The target is an Hpt domain-containing protein from uncultured Tateyamaria sp.

Target sequence: MTQDLIDTATYTELCDAMGADFVAELVNTFLEDAPNMIAALKLGASNGDVDAYRRAAHSIKSNAEVFGAAPLAKQAREMELTGLPVANPPIPTLEAIYADTVRCLRALRDA

Starting minibinder: MSEIEKAKEEVEELIEEFKEYMKGDRKPEKLVVEMLEESGILDDEEAAKELREILKDEDADPMGLVKFIMKLRKIVKEKEQ

Predicted starting complex, target first:
Amino acid sequence: MTQDLIDTATYTELCDAMGADFVAELVNTFLEDAPNMIAALKLGASNGDVDAYRRAAHSIKSNAEVFGAAPLAKQAREMELTGLPVANPPIPTLEAIYADTVRCLRALRDA
Amino acid sequence: MSEIEKAKEEVEELIEEFKEYMKGDRKPEKLVVEMLEESGILDDEEAAKELREILKDEDADPMGLVKFIMKLRKIVKEKEQ
């Protein structure tokens, strides 16, 4: 009941298919890459580069879906679909969800 | 060996090739498509279209390949019914 950040069924099926040790390596890859995706999102917003902003949002959404990180994927999908707003892109909201998602993924990886 | 059993073996082989790709040993993009075409799983036009759209949309991203593989595995499981 505290699995709101990660769909446990999705994560378990990934482990069943690929092995828990390999999924731990996939988590490590995501945790290493995600800060760069968020930085690209920020840079796109800062430069007014709508395409770069959408591409970064798409990457975050796609990676989150692999692990069943539904709230992160949902926020990233909304940003991809709506595009770069004139003001106040919801990057702080995405970052807050990401921080919670990281804690959950680390707990699943280390279990 | 039935067509479903062949498809399941191909998915398992694809998973192992993806693991080798993650180690930096391979360039899997064309190989993955060629394996799927040879397996016959793409003979279902609707399944093949869906998988190609996923692959095109997840271009070159390792996590996109994971999504593709997991979708393929699901399709194979559904065909057992």

Every structure here is a model, and every verdict on binding is a prediction computed from it, not a measurement.

## Trial 1: D61E/R73Q

Let's begin with D61E/R73Q. The binder's Asp61, in a loop, hydrogen-bonds to target Asn63. Its Arg73, on helix 3, forms a salt bridge with target Glu13 and rests against Ala17.

The variant ranks lower than the starting design, which remains our baseline. Glu61 finds no lasting partner, Gln73 only grazes Ala17, and binder Lys77 also loses its bridge to Glu13. New hydrogen bonds from the loop to target His58 and Ser59 apparently fail to compensate, though we can't divide the blame between the edits.

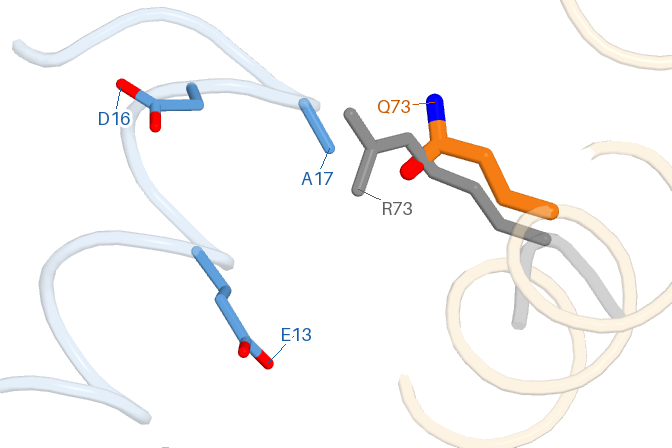
R73Q near target Glu13, Asp16 and Ala17, with the old side chain in gray, the new one in orange and the target's residues in blue. Dashes in these pictures mark polar contacts in a single prediction; some don't hold up in repeat predictions, and the text doesn't count them.

## Trial 2: D57A

Next is D57A, which trims a loop aspartate that just brushes target His58.

The ranking is essentially unchanged, and we keep the baseline. Alanine brushes His58 too, so the carboxylate probably contributes little here.

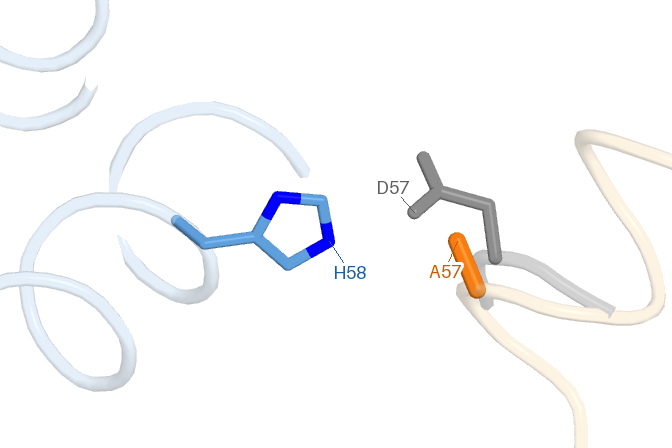
D57A beside target His58.

## Trial 3: M22F/R73Y

Now we bring in aromatics with M22F/R73Y. On helix 1, binder Met22 touches only the target's Phe22, which happens to share its number. Arg73 still pairs with target Glu13 and leans on Ala17.

This design is expected to be a stronger binder, and it becomes the baseline. The new phenylalanine spreads across target Phe22, Glu25, Leu26 and Thr29. Tyr73 lies against Glu13 and Ala17, while binder Lys74 takes over from Lys77 in bridging to Glu13. Broader packing with a charge pair preserved is a plausible explanation, but neither edit is tested alone.

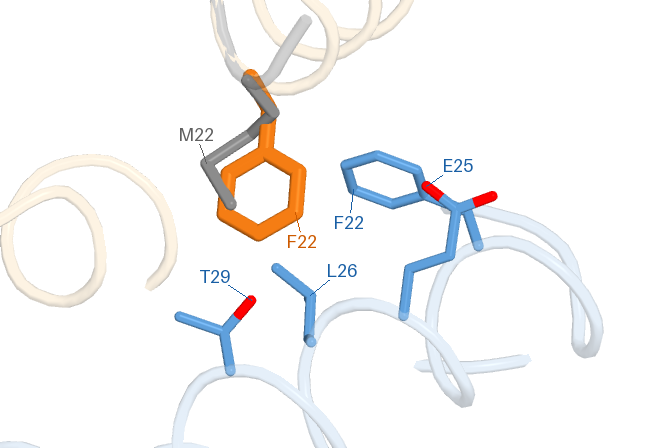
M22F with target Phe22, Glu25, Leu26 and Thr29.

## Trial 4: K19A/F22M/M70H

Here we have K19A/F22M/M70H. Binder Lys19, on helix 1, hydrogen-bonds to the backbone of target Met18 and lies along Met18 and Phe22. Binder Phe22 covers the patch we just saw, and Met70, on helix 3, sits against target Glu13, Leu14 and Ala17.

The result ranks far lower, and all three edits are dropped. The model can't place this binder reliably, so we have no new contacts to read. Removing a hydrogen bond and nonpolar surface together could be responsible.

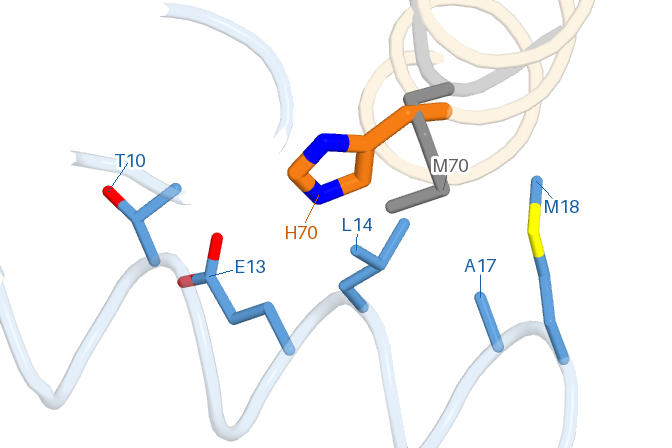
M70H with target Thr10, Glu13, Leu14, Ala17 and Met18.

## Trial 5: F22H

F22H exchanges one ring for another at the binder position facing target Phe22, Glu25, Leu26 and Thr29.

We get what is expected to be a much weaker binder, so phenylalanine stays. Histidine still reaches Phe22, Leu26 and Thr29, losing only Glu25. That small change hardly explains so large a drop. More likely, a polar imidazole pays to shed its water against this largely hydrophobic patch.

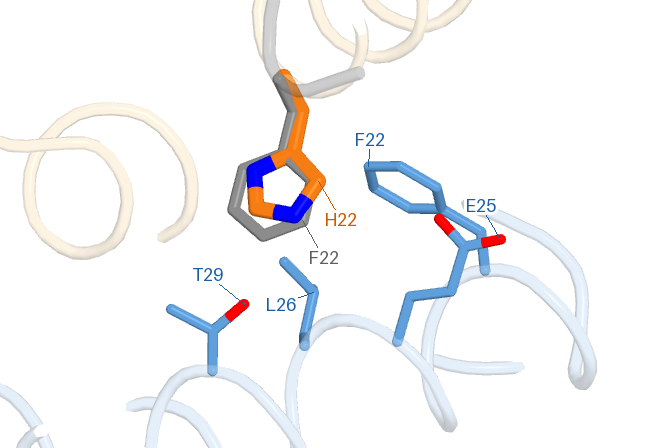
F22H facing target Phe22, Glu25, Leu26 and Thr29.

## Trial 6: K19R/F22L/M70Y

With K19R/F22L/M70Y, we revisit the binder's lysine at the backbone of target Met18, its phenylalanine over Leu26 and Thr29, and its methionine against Leu14 and Ala17.

This combination ranks far below the baseline and is set aside. No trustworthy arrangement of the complex emerges. Leucine may cover too little, or tyrosine may crowd the methionine's space, but we can't tell.

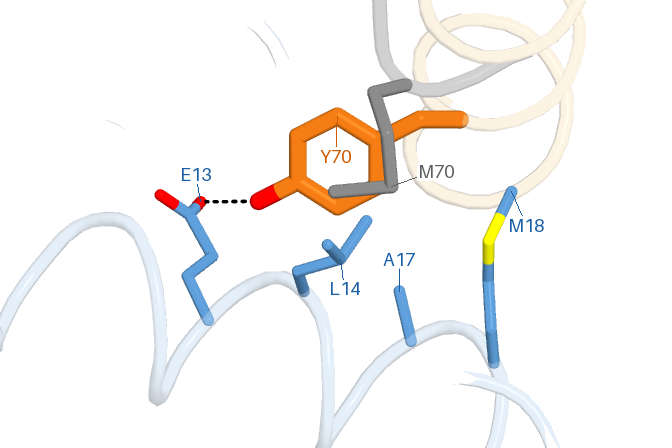
M70Y with target Glu13, Leu14, Ala17 and Met18.

## Trial 7: G64D/K67E/K74R

Turn to helix 3 for G64D/K67E/K74R. Binder Gly64 makes no regular contact with the target. Lys67 hydrogen-bonds to target Ser62, touches Val66 and forms a salt bridge with Glu65, while Lys74 bridges to Glu13.

The design ranks higher, and we carry all three edits forward. Asp64 now hydrogen-bonds to target His58 and Ser62, and Arg74 keeps the Glu13 bridge. The binder's loop joins in, with Asp59 against target Arg55 and Asp61 hydrogen-bonded to Ser59. Notice, though, that Glu67 puts a negative charge beside target Glu65. The new polar network may outweigh that repulsion, so we shouldn't assume every edit helps.

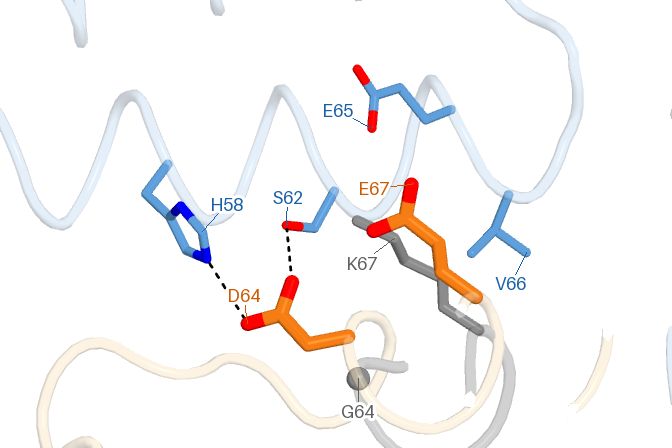
K67E and G64D with target His58, Ser62, Glu65 and Val66.

## Trial 8: K19F/F22W/Y73V

Consider K19F/F22W/Y73V. In the baseline, Lys19 bonds to the backbone of target Met18, the binder's Phe22 spans target Phe22 through Thr29, and Tyr73 covers Glu13 and Ala17.

A much weaker binder is expected, and the baseline stands. Phe19 touches target Phe22 but cannot make the hydrogen bond. Trp22 keeps only Leu26 and Thr29, Val73 keeps only Ala17, and binder Ile69 leaves target Met18. Every edited site gives something up, which suggests that hydrophobicity needs the matching shape.

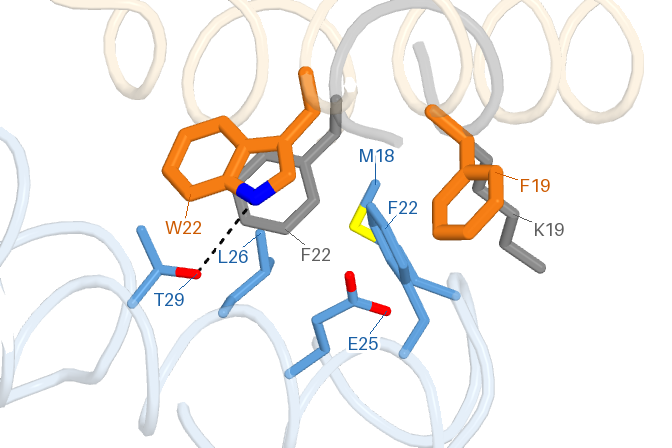
F22W and K19F with target Met18, Phe22, Glu25, Leu26 and Thr29.

## Trial 9: K19R/D59E/A60M

The edits this time are K19R/D59E/A60M. Binder Lys19 holds the backbone of target Met18. In the loop, Asp59 bridges to target Arg54 and touches Arg55, while Ala60 has no consistent partner.

The variant ranks about level with the baseline, and we don't adopt it. Arg19 preserves the backbone hydrogen bond, Glu59 bridges to Arg55, and Met60 stays unengaged. Binder Asp61 loses target Asn63 and Ile69 loses Met18, with no evident net cost. Conserving the donor and the charge may be enough, which hints that trial 6 suffered from its other edits.

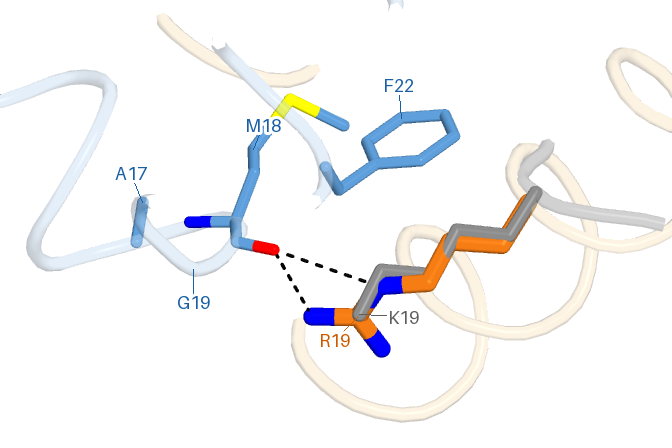
K19R near target Ala17, Met18, Gly19 and Phe22.

## Trial 10: F22M/D64S

F22M/D64S acts on both helices. The binder's Phe22 lies across target Phe22, Glu25, Leu26 and Thr29, and its Asp64 hydrogen-bonds to His58 and Ser62.

This pair ranks lower, so neither edit stays. Methionine reaches only target Phe22. Ser64 disengages, and the loop's contacts with target Arg55 and Ser59 disappear. Binder Met63 and Val66 gain some packing, apparently too little. Both original residues look useful, though their effects are mixed together here.

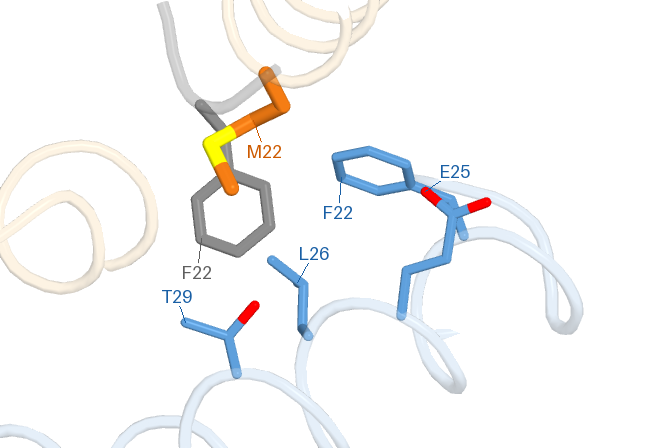
F22M with target Phe22, Glu25, Leu26 and Thr29.

## Trial 11: K19E/D61E

Now take K19E/D61E. Binder Lys19 donates its hydrogen bond to the backbone of target Met18, and Asp61 bonds to target Ser59 and Asn63.

The design is expected to be a weaker binder, and we leave it behind. Glu19 still touches target Phe22, but a carboxylate cannot donate to a backbone carbonyl. Glu61 keeps Ser59 and loses Asn63, as it lost Asn63 in trial 1. Either missing bond could matter, and new packing between binder Met63 and target Phe67 doesn't rescue the design.

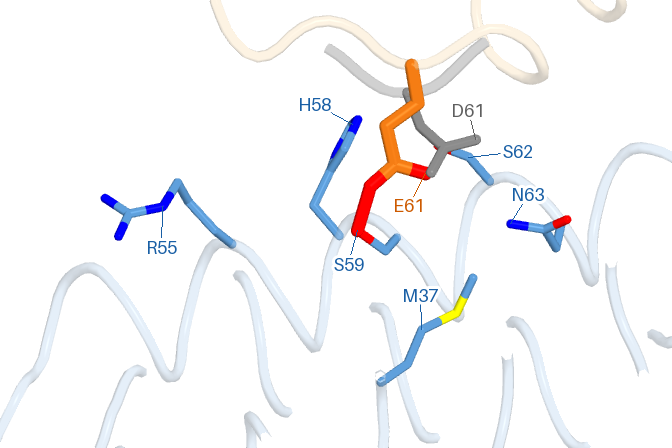
D61E with target Arg55, His58, Ser59, Ser62 and Asn63.

## Trial 12: L14I/K23R/D59K

We come to L14I/K23R/D59K. On helix 1, binder Leu14 has no persistent target contact, and Lys23 rests on target Phe22. In the loop, Asp59 pairs with target Arg54 and touches Arg55.

The ranking hardly moves, and neither does our baseline. Ile14 remains out of contact, while Arg23 adds a salt bridge to target Glu25. Lys59 gives up the Arg54 bridge, though it touches Arg55 and makes a backbone hydrogen bond with it. A gain and a loss may be cancelling.

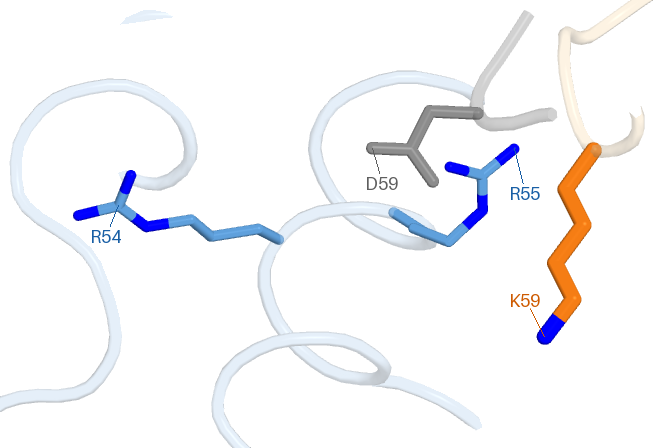
D59K beside target Arg54 and Arg55.

## Trial 13: K23R

Here is K23R by itself, replacing the binder lysine that rests on target Phe22.

It ranks higher and gives us a new baseline. Arg23 keeps the Phe22 contact and forms the salt bridge with target Glu25. Since this is the only edit, we can credit it. Arginine's longer reach and broad guanidinium group probably let it serve both neighbors.

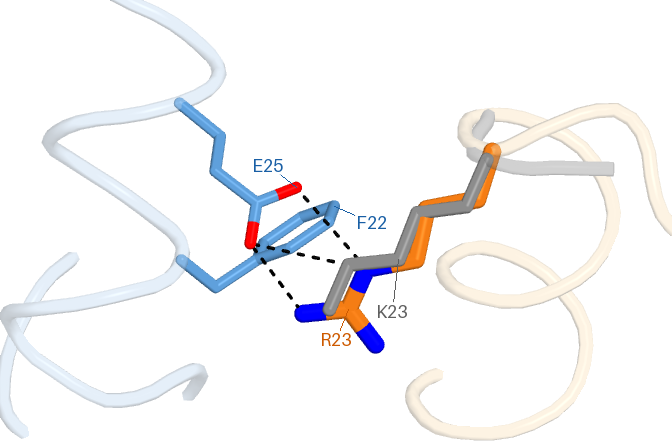
K23R with target Phe22 and Glu25.

## Trial 14: E3N/V66L/K79L

In E3N/V66L/K79L, binder Glu3 on helix 1 and Lys79 on helix 3 have no stable target contacts. Binder Val66, also on helix 3, nestles against target Met18 and the target's own Val66.

The variant ranks below the baseline and isn't kept. Asn3 and Leu79 remain uninvolved. Leu66 adds target Leu26, and binder Phe18 and Met63 gain packing too. But binder Phe22 loses target Glu25, Asp59 no longer lies against Arg55, and Ile69 loses Met18. The larger side chain may be nudging its neighbors away, although the other edits could contribute.

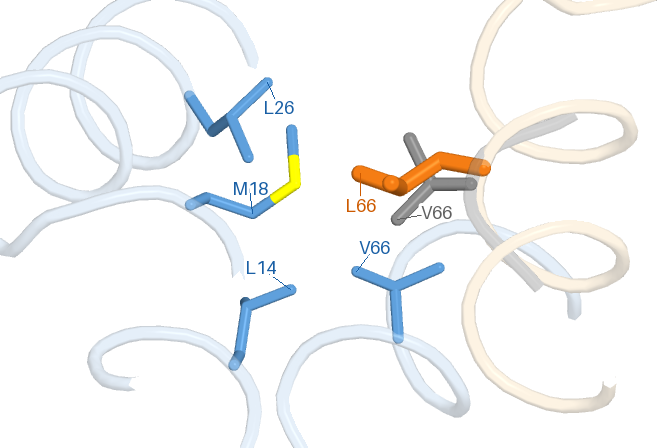
V66L among target Leu14, Met18, Leu26 and Val66.

## Trial 15: M63F

M63F sits early in helix 3, where the binder's methionine touches target Leu26, Ser62, Asn63 and Val66.

Phenylalanine here is expected to make a weaker binder, so we retain methionine. The ring reaches target Phe67 but loses Ser62, and binder Asp59 loses its packing against target Arg55. A flexible chain may fit this spot without disturbing the loop in the way a rigid ring seems to.

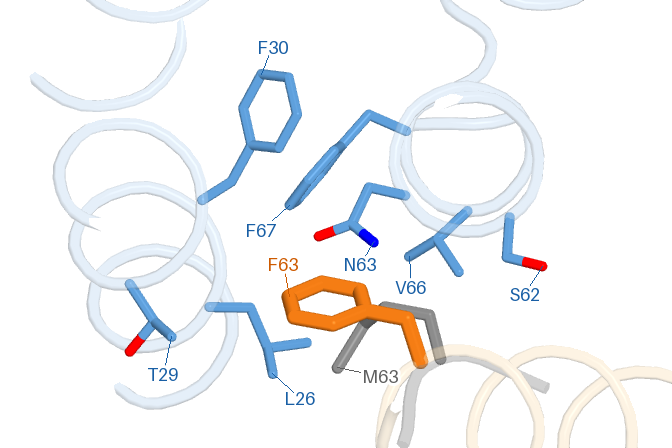
M63F with target Leu26, Ser62, Asn63, Val66 and Phe67.

## Trial 16: D59K

D59K alone reverses a loop charge. In the current baseline, binder Asp59 lies against target Arg55 and forms a salt bridge with it.

This ranks lower, and aspartate stays. Lysine still touches Arg55, but the bridge is gone and positive now faces positive. That fits the idea that D59K masked the benefit of K23R in trial 12.

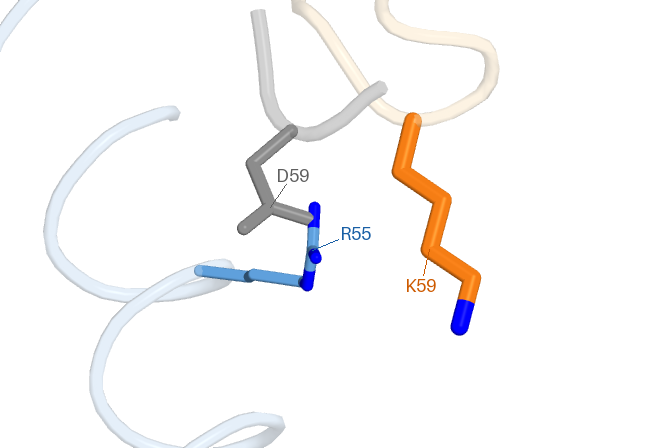
D59K beside target Arg55.

## Trial 17: V66M

V66M lengthens the binder side chain tucked against target Met18 and Val66.

The expectation is a weaker binder, and valine is retained. Methionine adds target Leu14, but binder Ile15 loses target Ala17, binder Phe22 loses Glu25, and Ile69 loses Met18. Those last two losses also came with leucine, so extra bulk here probably loosens the surrounding fit.

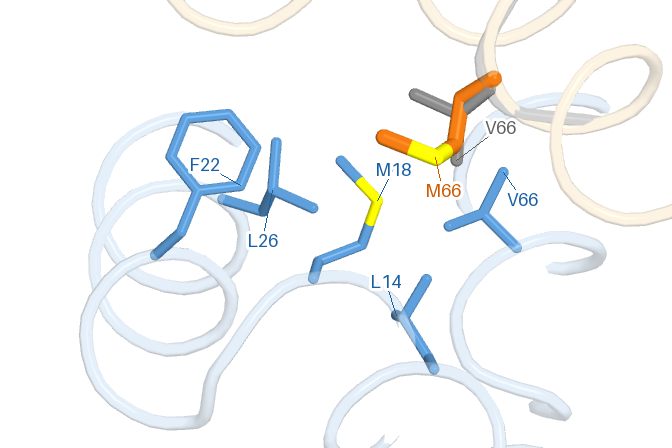
V66M among target Leu14, Met18, Phe22, Leu26 and Val66.

## What the target wants

The best design overall comes from trial 13 and carries M22F/K23R/G64D/K67E/R73Y/K74R. It ranks far higher than the start, and its interface is modeled with confidence.

Final sequence: MSEIEKAKEEVEELIEEFKEYFRGDRKPEKLVVEMLEESGILDDEEAAKELREILKDEDADPMDLVEFIMKLYRIVKEKEQ

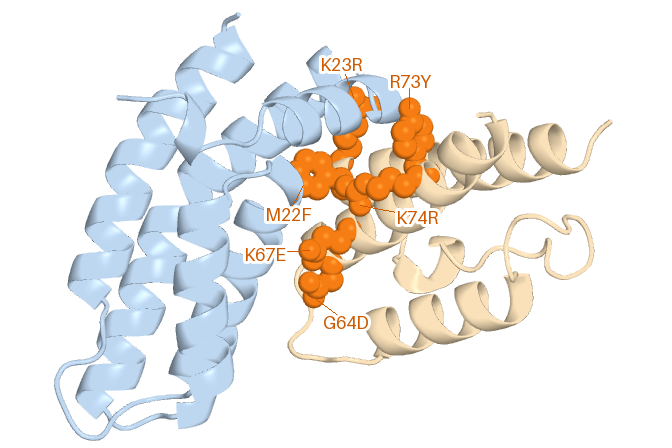
The final complex, with the target in pale blue, the binder in pale orange and the side chains that differ from the start as orange spheres.

So what do the predictions favor? First, a closely fitted hydrophobic center over target Met18, Phe22, Leu26 and Val66. In the binder, that means phenylalanine at 22, flexible methionine at 63 and compact valine at 66. Binder Ile15, Phe18 and Ile69 complete this surface, though they are never varied. Met70 and Tyr73 extend it toward target Glu13 and Ala17, with support only from combined edits.

Second, they favor matched polar partners around that center. Binder Arg23 pairs with target Glu25, a basic residue at 74 with Glu13, and an acid at 59 with Arg55. A long donor at binder position 19, lysine or probably arginine, meets the backbone of target Met18. Binder aspartates at 61 and 64 bond to target His58, Ser59, Ser62 and Asn63, although no edit isolates their value. Binder Glu67 is carried along, with no evidence that it helps.

Finally, the predictions argue against histidine at binder position 22, a phenyl ring at 63, extra bulk at 66 and a positive charge at 59. Against this target, a new contact seems to pay only when the neighboring ones survive.